The starting design was an 83-residue minibinder whose three helices lay against a polyketide cyclase from Desulfobulbales.

Target sequence: MVRFERDKIVIGMIIHCAAEDAWRLLIDTQQWPHWGPSVFEVACEHRYIGPGSKGRVKTLLGFWVPFSVTEFRDQQFWGWRIGRFPATGHRISVEDETTCVVAFDMPWWAIPYLVVCRIALGRIRRLLASGGQHL

Starting binder: DDDEFEEDEDDEELYELYIEIIEKLIGKMSKEQARAYLKAARILIGPLIRLLKENGDDDPGLLRLVEREYEEFLRLYEEVSKQ

The predicted pose of the binder on its target:
């Protein structure tokens, strides 16, 4: 599901899990390489990000770049900067107790990155579906 | 088998919308801007294709979608360059 919001592009997916579980996955730096196809490794002092968290990620291009969390609204949204550039926003919308929408937002000029986000959403859905350990 | 066809169908709709948006966007740019934009997009997508092939844990339909995207950016780059 893709839409425009003013000067942003938003891509999202319905995930059949509690919103809190999706949120925990998104803020868990140890999980980023498992769902973020452009994030290969993470070096961050704290496992779970919060307001103002900083660290480094090893990118799709094979080198380390610093990141900083620039916006953090607990259980709802976080955004970050990679090097000097604003990067993706990460959104959670509650649908009900067992269903949420996970979405990424990005600037309008980042349309080629939608494929990366589509891959990430597919991985997130599979991780949260298999979070029951019985799959 | 269980999710492959459904994901492929959704991905085809995303791809068609995505390409339509790209074409409209570059149509608003100068020739030089469009060429630079399409080149930058290929630089992003090319390494992604390589990594998806090496990783092998994603849906083959998604890999095909990304490969088509790369080919389309190349085609658009050449078309813009001819104008």
């Amino acid at each position: 599901m893709v839409r425009f919001e003013r000067d942003k592009i938003v891509i999202g997916m319905i995930i059949h899990c509690a919103a809190e579980d999706a949120w925990r996955l998104l803020i868990d730096t140890q999980q980023w390489p498992h769902w973020g196809p452009s994030v290969f490794e993470v070096a961050c002092e704290h496992r779970y990000i919060g307001p103002g968290s900083k660290g480094r990620v090893k990118t799709l291009l094979g080198f380390w770049v610093p990141f900083s969390v620039t916006e953090f609204r607990d259980q709802q949204f976080w955004g970050w900067r990679i090097g000097r550039f604003p990067a993706t926003g990460h959104r959670i919308s509650v649908e009900d107790e067992t269903t949420c929408v996970v979405a990424f937002d990005m600037p309008w000029w980042a349309i080629p990155y939608l494929v990366v986000c589509r891959i990430a959403l597919g991985r997130i859905r599979r991780l949260l579906a298999s979070g029951g350990q019985h799959l | 088998d269980d999710d492959e066809f459904e994901e492929d169908e959704d991905d085809e709709e995303l791809y068609e919308l995505y390409i339509e948006i790209i074409e409209k966007l570059i149509g608003k740019m100068s020739k030089e801007q469009a060429r630079a934009y399409l080149k930058a997009a290929r630089i992003l997508i090319g390494p992604l294709i390589r990594l998806l092939k090496e990783n092998g844990d994603d849906d083959p339909g998604l890999l095909r979608l990304v490969e088509r995207e790369y080919e389309e950016f190349l085609r658009l780059y050449e078309e813009v360059s001819k104008q």

Binder helices 1 and 2 gathered around the target's I111 and P112, while helix 3 rested on its V115, R118 and I119. Beside this largely nonpolar surface, the binder's E7, D11 and D58 formed salt bridges with target arginines. All structures and outcomes described here were computed, and none was confirmed by experiment.

## Variant 1: positions 14 and 81

With L14->V and S81->K, predicted affinity fell sharply. In helix 1, L14 had touched target I11 and R118, whereas S81 in helix 3 had no lasting partner. The variant could not be placed reliably, leaving the cause uncertain.

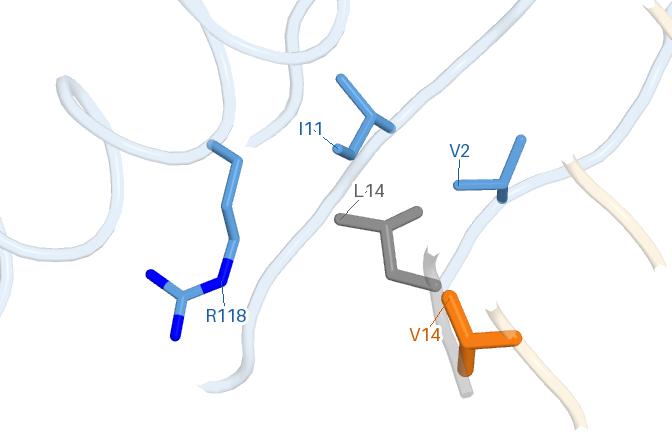
L14->V, overlaid on the earlier pose, with the old side chain gray, the new one orange and target V2, I11 and R118 blue. These views use one predicted model apiece and draw its polar contacts as dashes; the description keeps to bonds found in a majority of the models.

## Variant 2: positions 7 and 14

Pairing E7->D with L14->Q weakened predicted binding. One swap shortened the acid that had reached target R125, and the other made a nonpolar contact polar. Either might have mattered, but no dependable pose emerged.

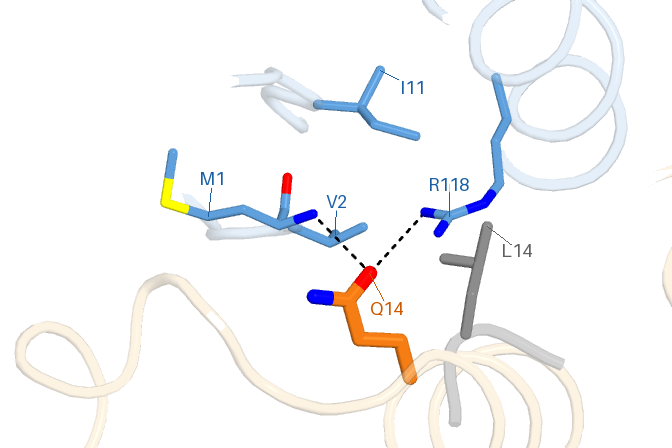
L14->Q beside target M1, V2, I11 and R118.

## Variant 3: position 14

L14->V alone decreased predicted affinity, again with an uncertain pose. The starting interface may have needed leucine's longer reach toward target I11 and R118. The milder loss than in variant 1 suggested that S81->K had also cost something there.

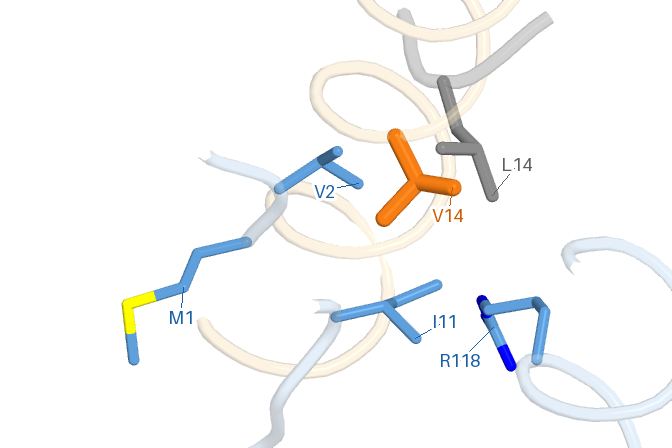
L14->V with target M1, V2, I11 and R118.

## Variant 4: position 51

The L51->Q variant was predicted to bind far more tightly and became the baseline. In helix 2, leucine had leaned on target F40 and L60. Glutamine instead lay against target P37 and hydrogen-bonded to its backbone and to R123. An amide can both donate and accept hydrogen bonds, which probably suited this polar border of the site. In the binder's loop, D59 gained salt bridges to target R118 and R125, although D58 lost its bridge to R126.

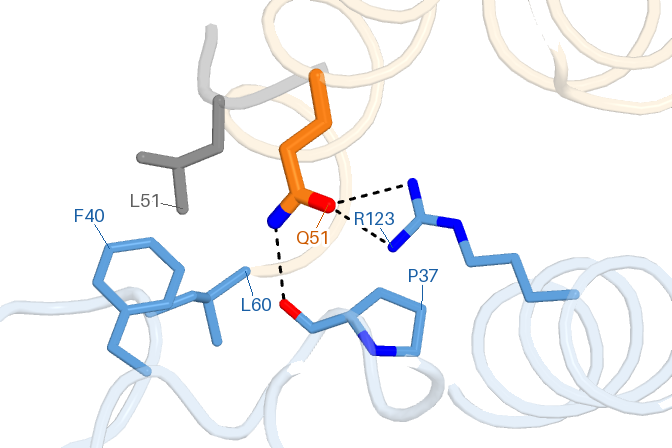
L51->Q among target P37, F40, L60 and R123.

## Variant 5: position 41

The modelled interface deteriorated greatly with A41->R. The small helix 2 alanine had sat against target P112. Arginine kept that contact and added a hydrogen bond to the proline's backbone, but binder Y37 lost its bond to target W109, and binder Y18 and I22 lost some packing. The bulky side chain seemingly disturbed a close fit.

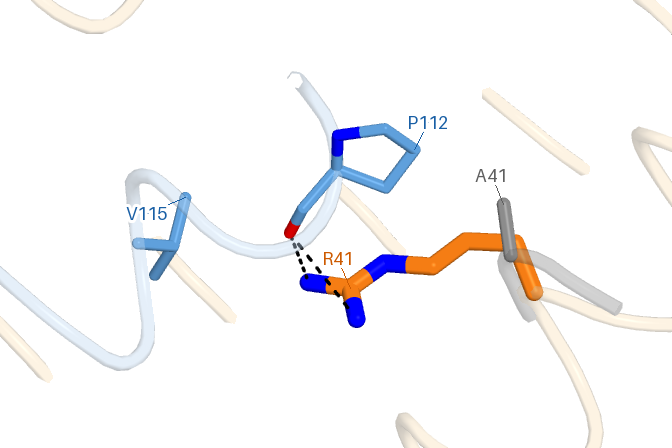
A41->R next to target P112 and V115.

## Variant 6: positions 17 and 52

After L17->I and L52->G, predicted binding was much weaker. Isoleucine in helix 1 retained target F4 but lost V2, while glycine in helix 2 gave up target I119. Binder D59 also lost its salt bridges. Glycine removes packing and tends to loosen helices, making it a plausible cause, though neither swap was tested alone.

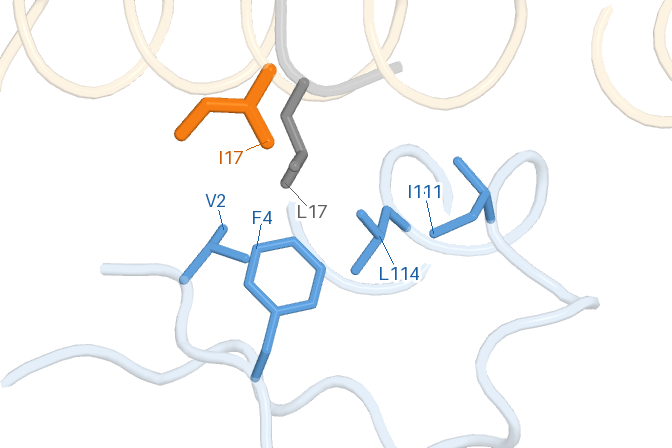
L17->I near target V2, F4, I111 and L114.

## Variant 7: position 69

E69->D left predicted affinity about level. This helix 3 glutamate had only grazed target P112 and V115, and aspartate still brushed V115, so there was apparently little to lose. The baseline kept E69.

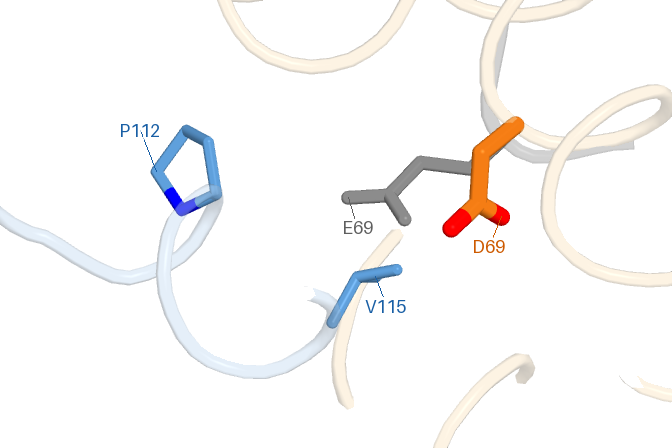
E69->D opposite target P112 and V115.

## Variant 8: positions 18 and 73

Predicted affinity rose with Y18->T and F73->Y, and both entered the baseline. In helix 1, Y18 had contacted target I111, L114 and V115, with a hydrogen bond to the V115 backbone; threonine touched only I111. In helix 3, Y73 met target P112 as phenylalanine had.

Meanwhile, binder L14 reached target L114, binder L65 reached V115, and binder E7 gained a salt bridge to R118. A smaller residue at 18 may have let the helices settle more favorably, but the two swaps could not be credited separately.

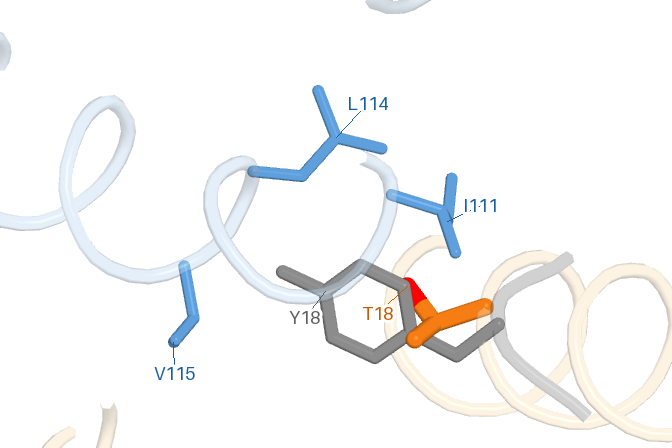
Y18->T beside target I111, L114 and V115.

## Variant 9: position 47

P47->K made little difference to predicted binding and was not retained. Lysine, like proline, touched target L60 from helix 2. Binder Q51 picked up target F40 and L60 while binder D59 lost its salt bridges, changes that may have offset each other.

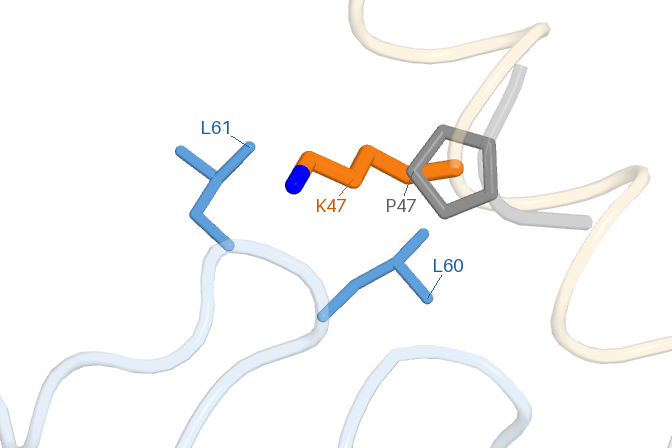
P47->K with target L60 and L61.

## Variant 10: positions 14 and 61

With L14->V and G61->A, the modelled interface fared about the same, and the baseline stood. Valine held target L114 but lost I11 and R118; loop position 61 had no steady contact before or after. The L114 contact, which position 14 had lacked at the start, perhaps made a shorter residue tolerable.

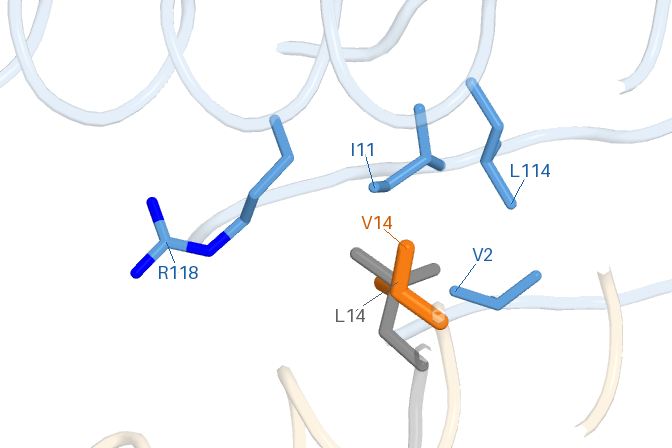
L14->V among target V2, I11, L114 and R118.

## Variant 11: positions 21 and 47

Predicted affinity held steady under I21->V and P47->K, and neither was adopted. Valine in helix 1 preserved packing with target F4 and I111 and added W108, while lysine added target L61 to L60. Losses elsewhere, including binder Q51's hydrogen bond to target P37, may have balanced these gains.

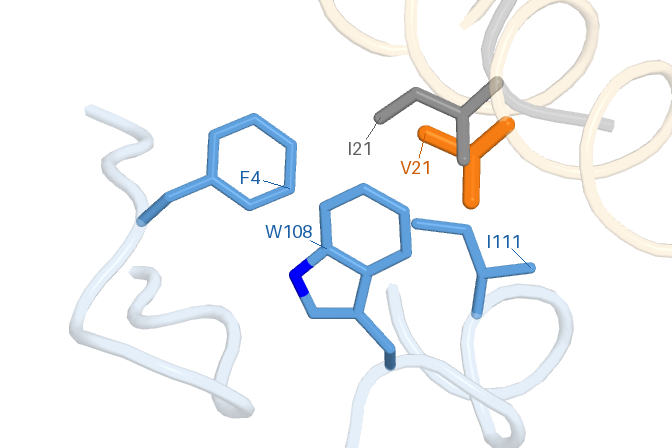
I21->V near target F4, W108 and I111.

## Variant 12: position 59

The D59->H variant was predicted to bind about as tightly as the baseline, which kept aspartate. Histidine surrendered the loop residue's salt bridges to target R118 and R125 and merely skimmed R118. Those bridges apparently contributed little, as is common for ion pairs exposed to water.

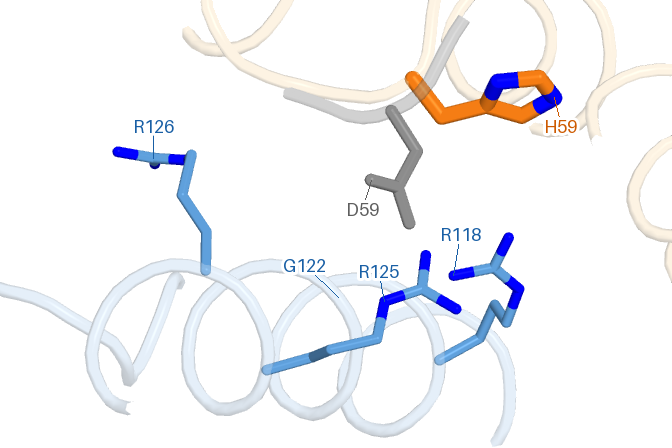
D59->H facing target R118, G122, R125 and R126.

## Variant 13: position 48

L48->K brought a large decrease in predicted affinity. From helix 2, leucine had nestled against target V116 and I119. Lysine kept V116, touched L60 and hydrogen-bonded to target S38, but left I119, and binder Q51 lost its bond to target R123. The new hydrogen bond probably could not repay the cost of placing a charge on a hydrophobic patch.

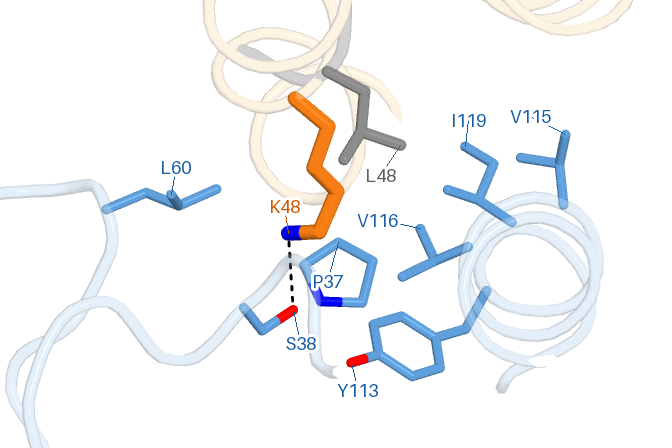
L48->K amid target residues including S38, L60, V116 and I119.

## Variant 14: positions 18 and 73

Together, T18->Y and Y73->W made predicted binding far weaker. The restored tyrosine touched target P112 and L114 as well as I111, and tryptophan stayed on P112. However, contacts gained in variant 8 disappeared: binder E7 with target R118, and binder L65 with V115. Crowding was a reasonable inference, though either ring or both could have been responsible.

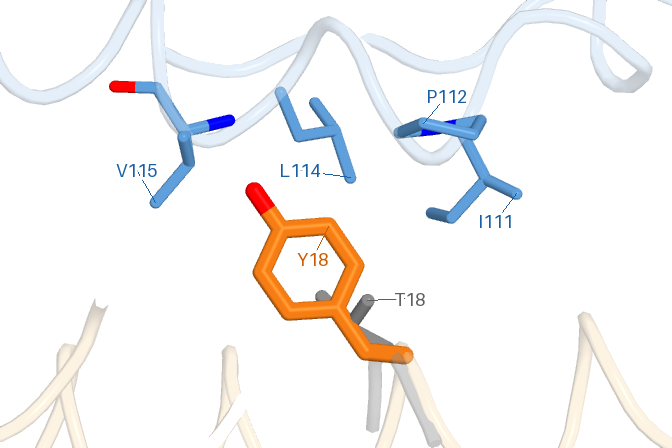
T18->Y beside target I111, P112, L114 and V115.

## Variant 15: position 14

On this baseline, L14->V alone left predicted affinity essentially unchanged and was not kept. Valine again retained target L114 while releasing I11 and R118. The same swap had hurt in variant 3, suggesting that the interface had since become less dependent on leucine's reach.

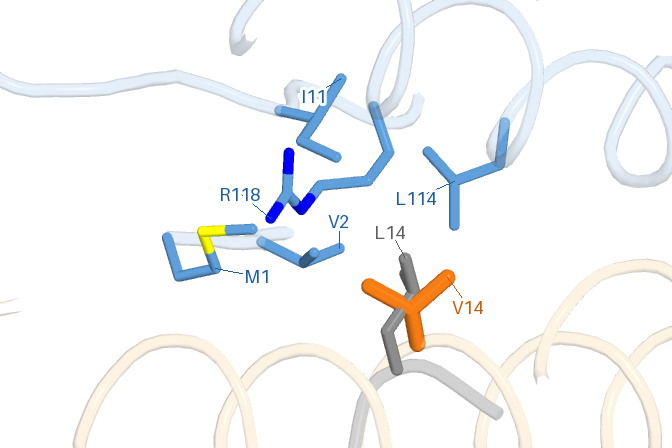
L14->V shown with target M1, V2, I11, L114 and R118.

## Variant 16: position 50

No appreciable change in predicted binding followed R50->K. Neither side chain engaged the target steadily from helix 2, and the positive charge was conserved. R50 remained in the baseline.

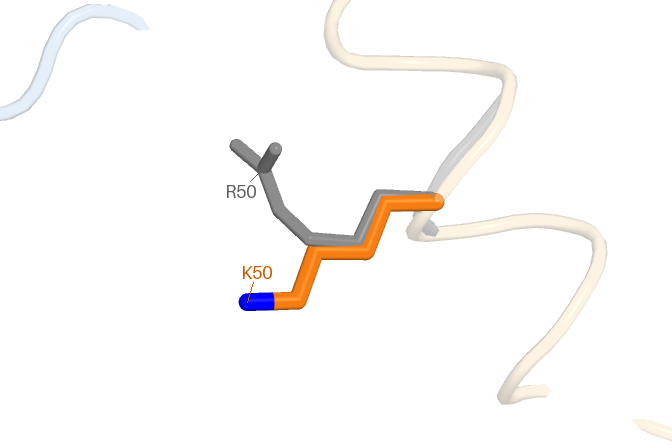
R50->K, with no target residue near enough to be drawn.

## Variant 17: positions 11 and 47

D11->Y with P47->N was roughly neutral for predicted affinity, and both were set aside. Tyrosine forfeited a helix 1 salt bridge to target R118, while asparagine touched target L61 as well as L60. Other binder acids also paired with R118 in the baseline, which may have made D11 dispensable.

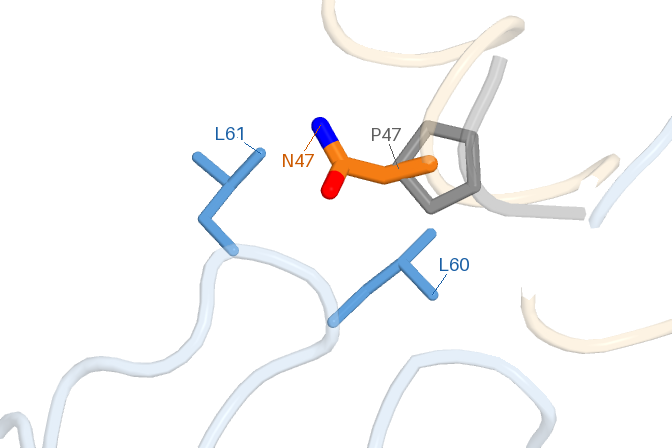
P47->N next to target L60 and L61.

## Variant 18: position 62

The modelled interface deteriorated with L62->F. Both side chains met target R118 and I119 from helix 3, so the direct contacts did not explain the decline. The larger ring may have shifted the adjoining binder loop, where D58 and D59 lost their salt bridges and D57 took over target R123.

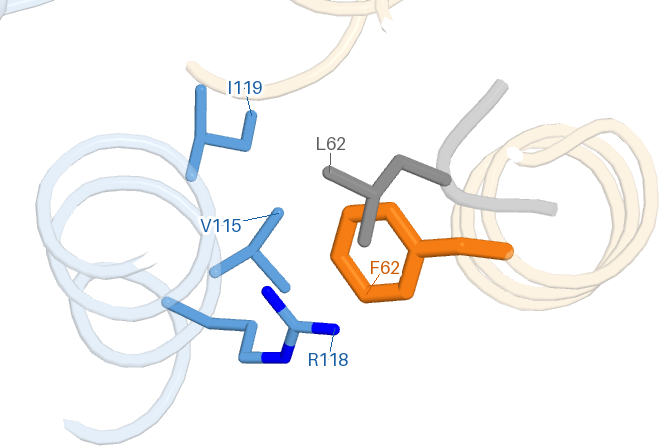
L62->F against target V115, R118 and I119.

## Variant 19: positions 14 and 51

The variant carrying L14->E and Q51->E was predicted to bind more weakly. E14 formed a salt bridge with target R118 but abandoned I11 and L114. E51 paired with target R123 but lost P37, since a carboxylate cannot donate a hydrogen bond to a backbone carbonyl. Added charge pairs seemed a poor trade, though each swap's share remained unknown.

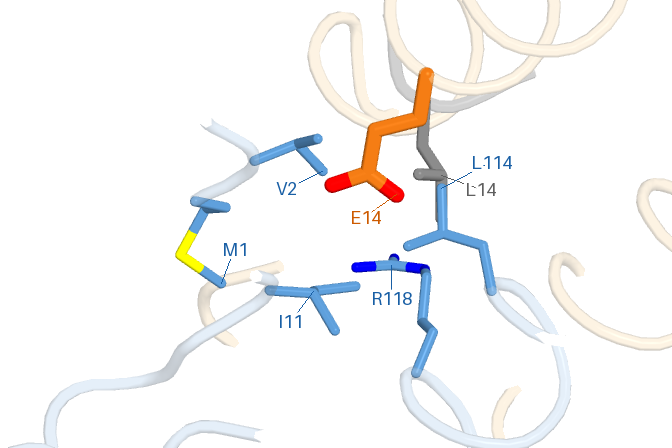
L14->E among target M1, V2, I11, L114 and R118.

## The resulting design

The best design overall was variant 8, carrying Y18->T, L51->Q and F73->Y. Its predicted binding was far stronger than that of the start, and its interface was modelled with confidence.

Final binder: DDDEFEEDEDDEELYELTIEIIEKLIGKMSKEQARAYLKAARILIGPLIRQLKENGDDDPGLLRLVEREYEEYLRLYEEVSKQ

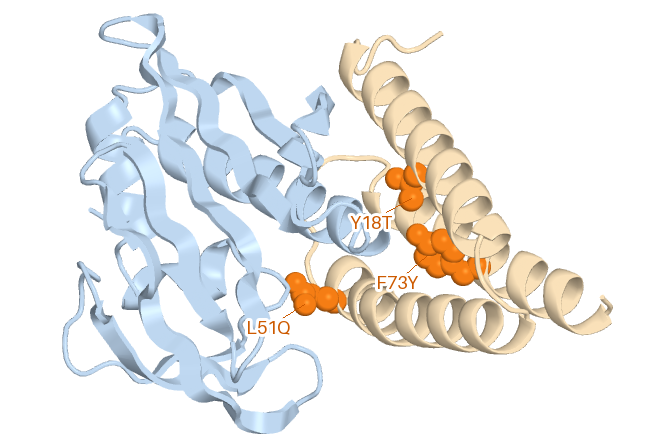
The whole final complex, with the target pale blue, the binder pale orange and side chains that differ from the start as orange spheres.

The predictions favored a closely fitted nonpolar surface along the target helix from I111 to I119, supplied by binder I21, I22, A41, L44, L48, L52, L62 and V66. Within it, they preferred a small residue at 41 and leucine at 48, 62 and probably 52. At the border, the clearest gain came from a neutral amide at 51, able to bond with both the target's P37 backbone and R123. Threonine at 18 and tyrosine at 73 were favored as a pair, and position 14 fared best when nonpolar, with valine tolerated only in the improved design.

Binder acids complemented the target's arginines, but those at 11 and 59 appeared individually replaceable, and positions 47, 50 and 69 accepted the swaps tried. The predictions argued against extra bulk near target P112, a charge against V116 and I119, and new hydrogen bonds or salt bridges that came at the expense of existing packing.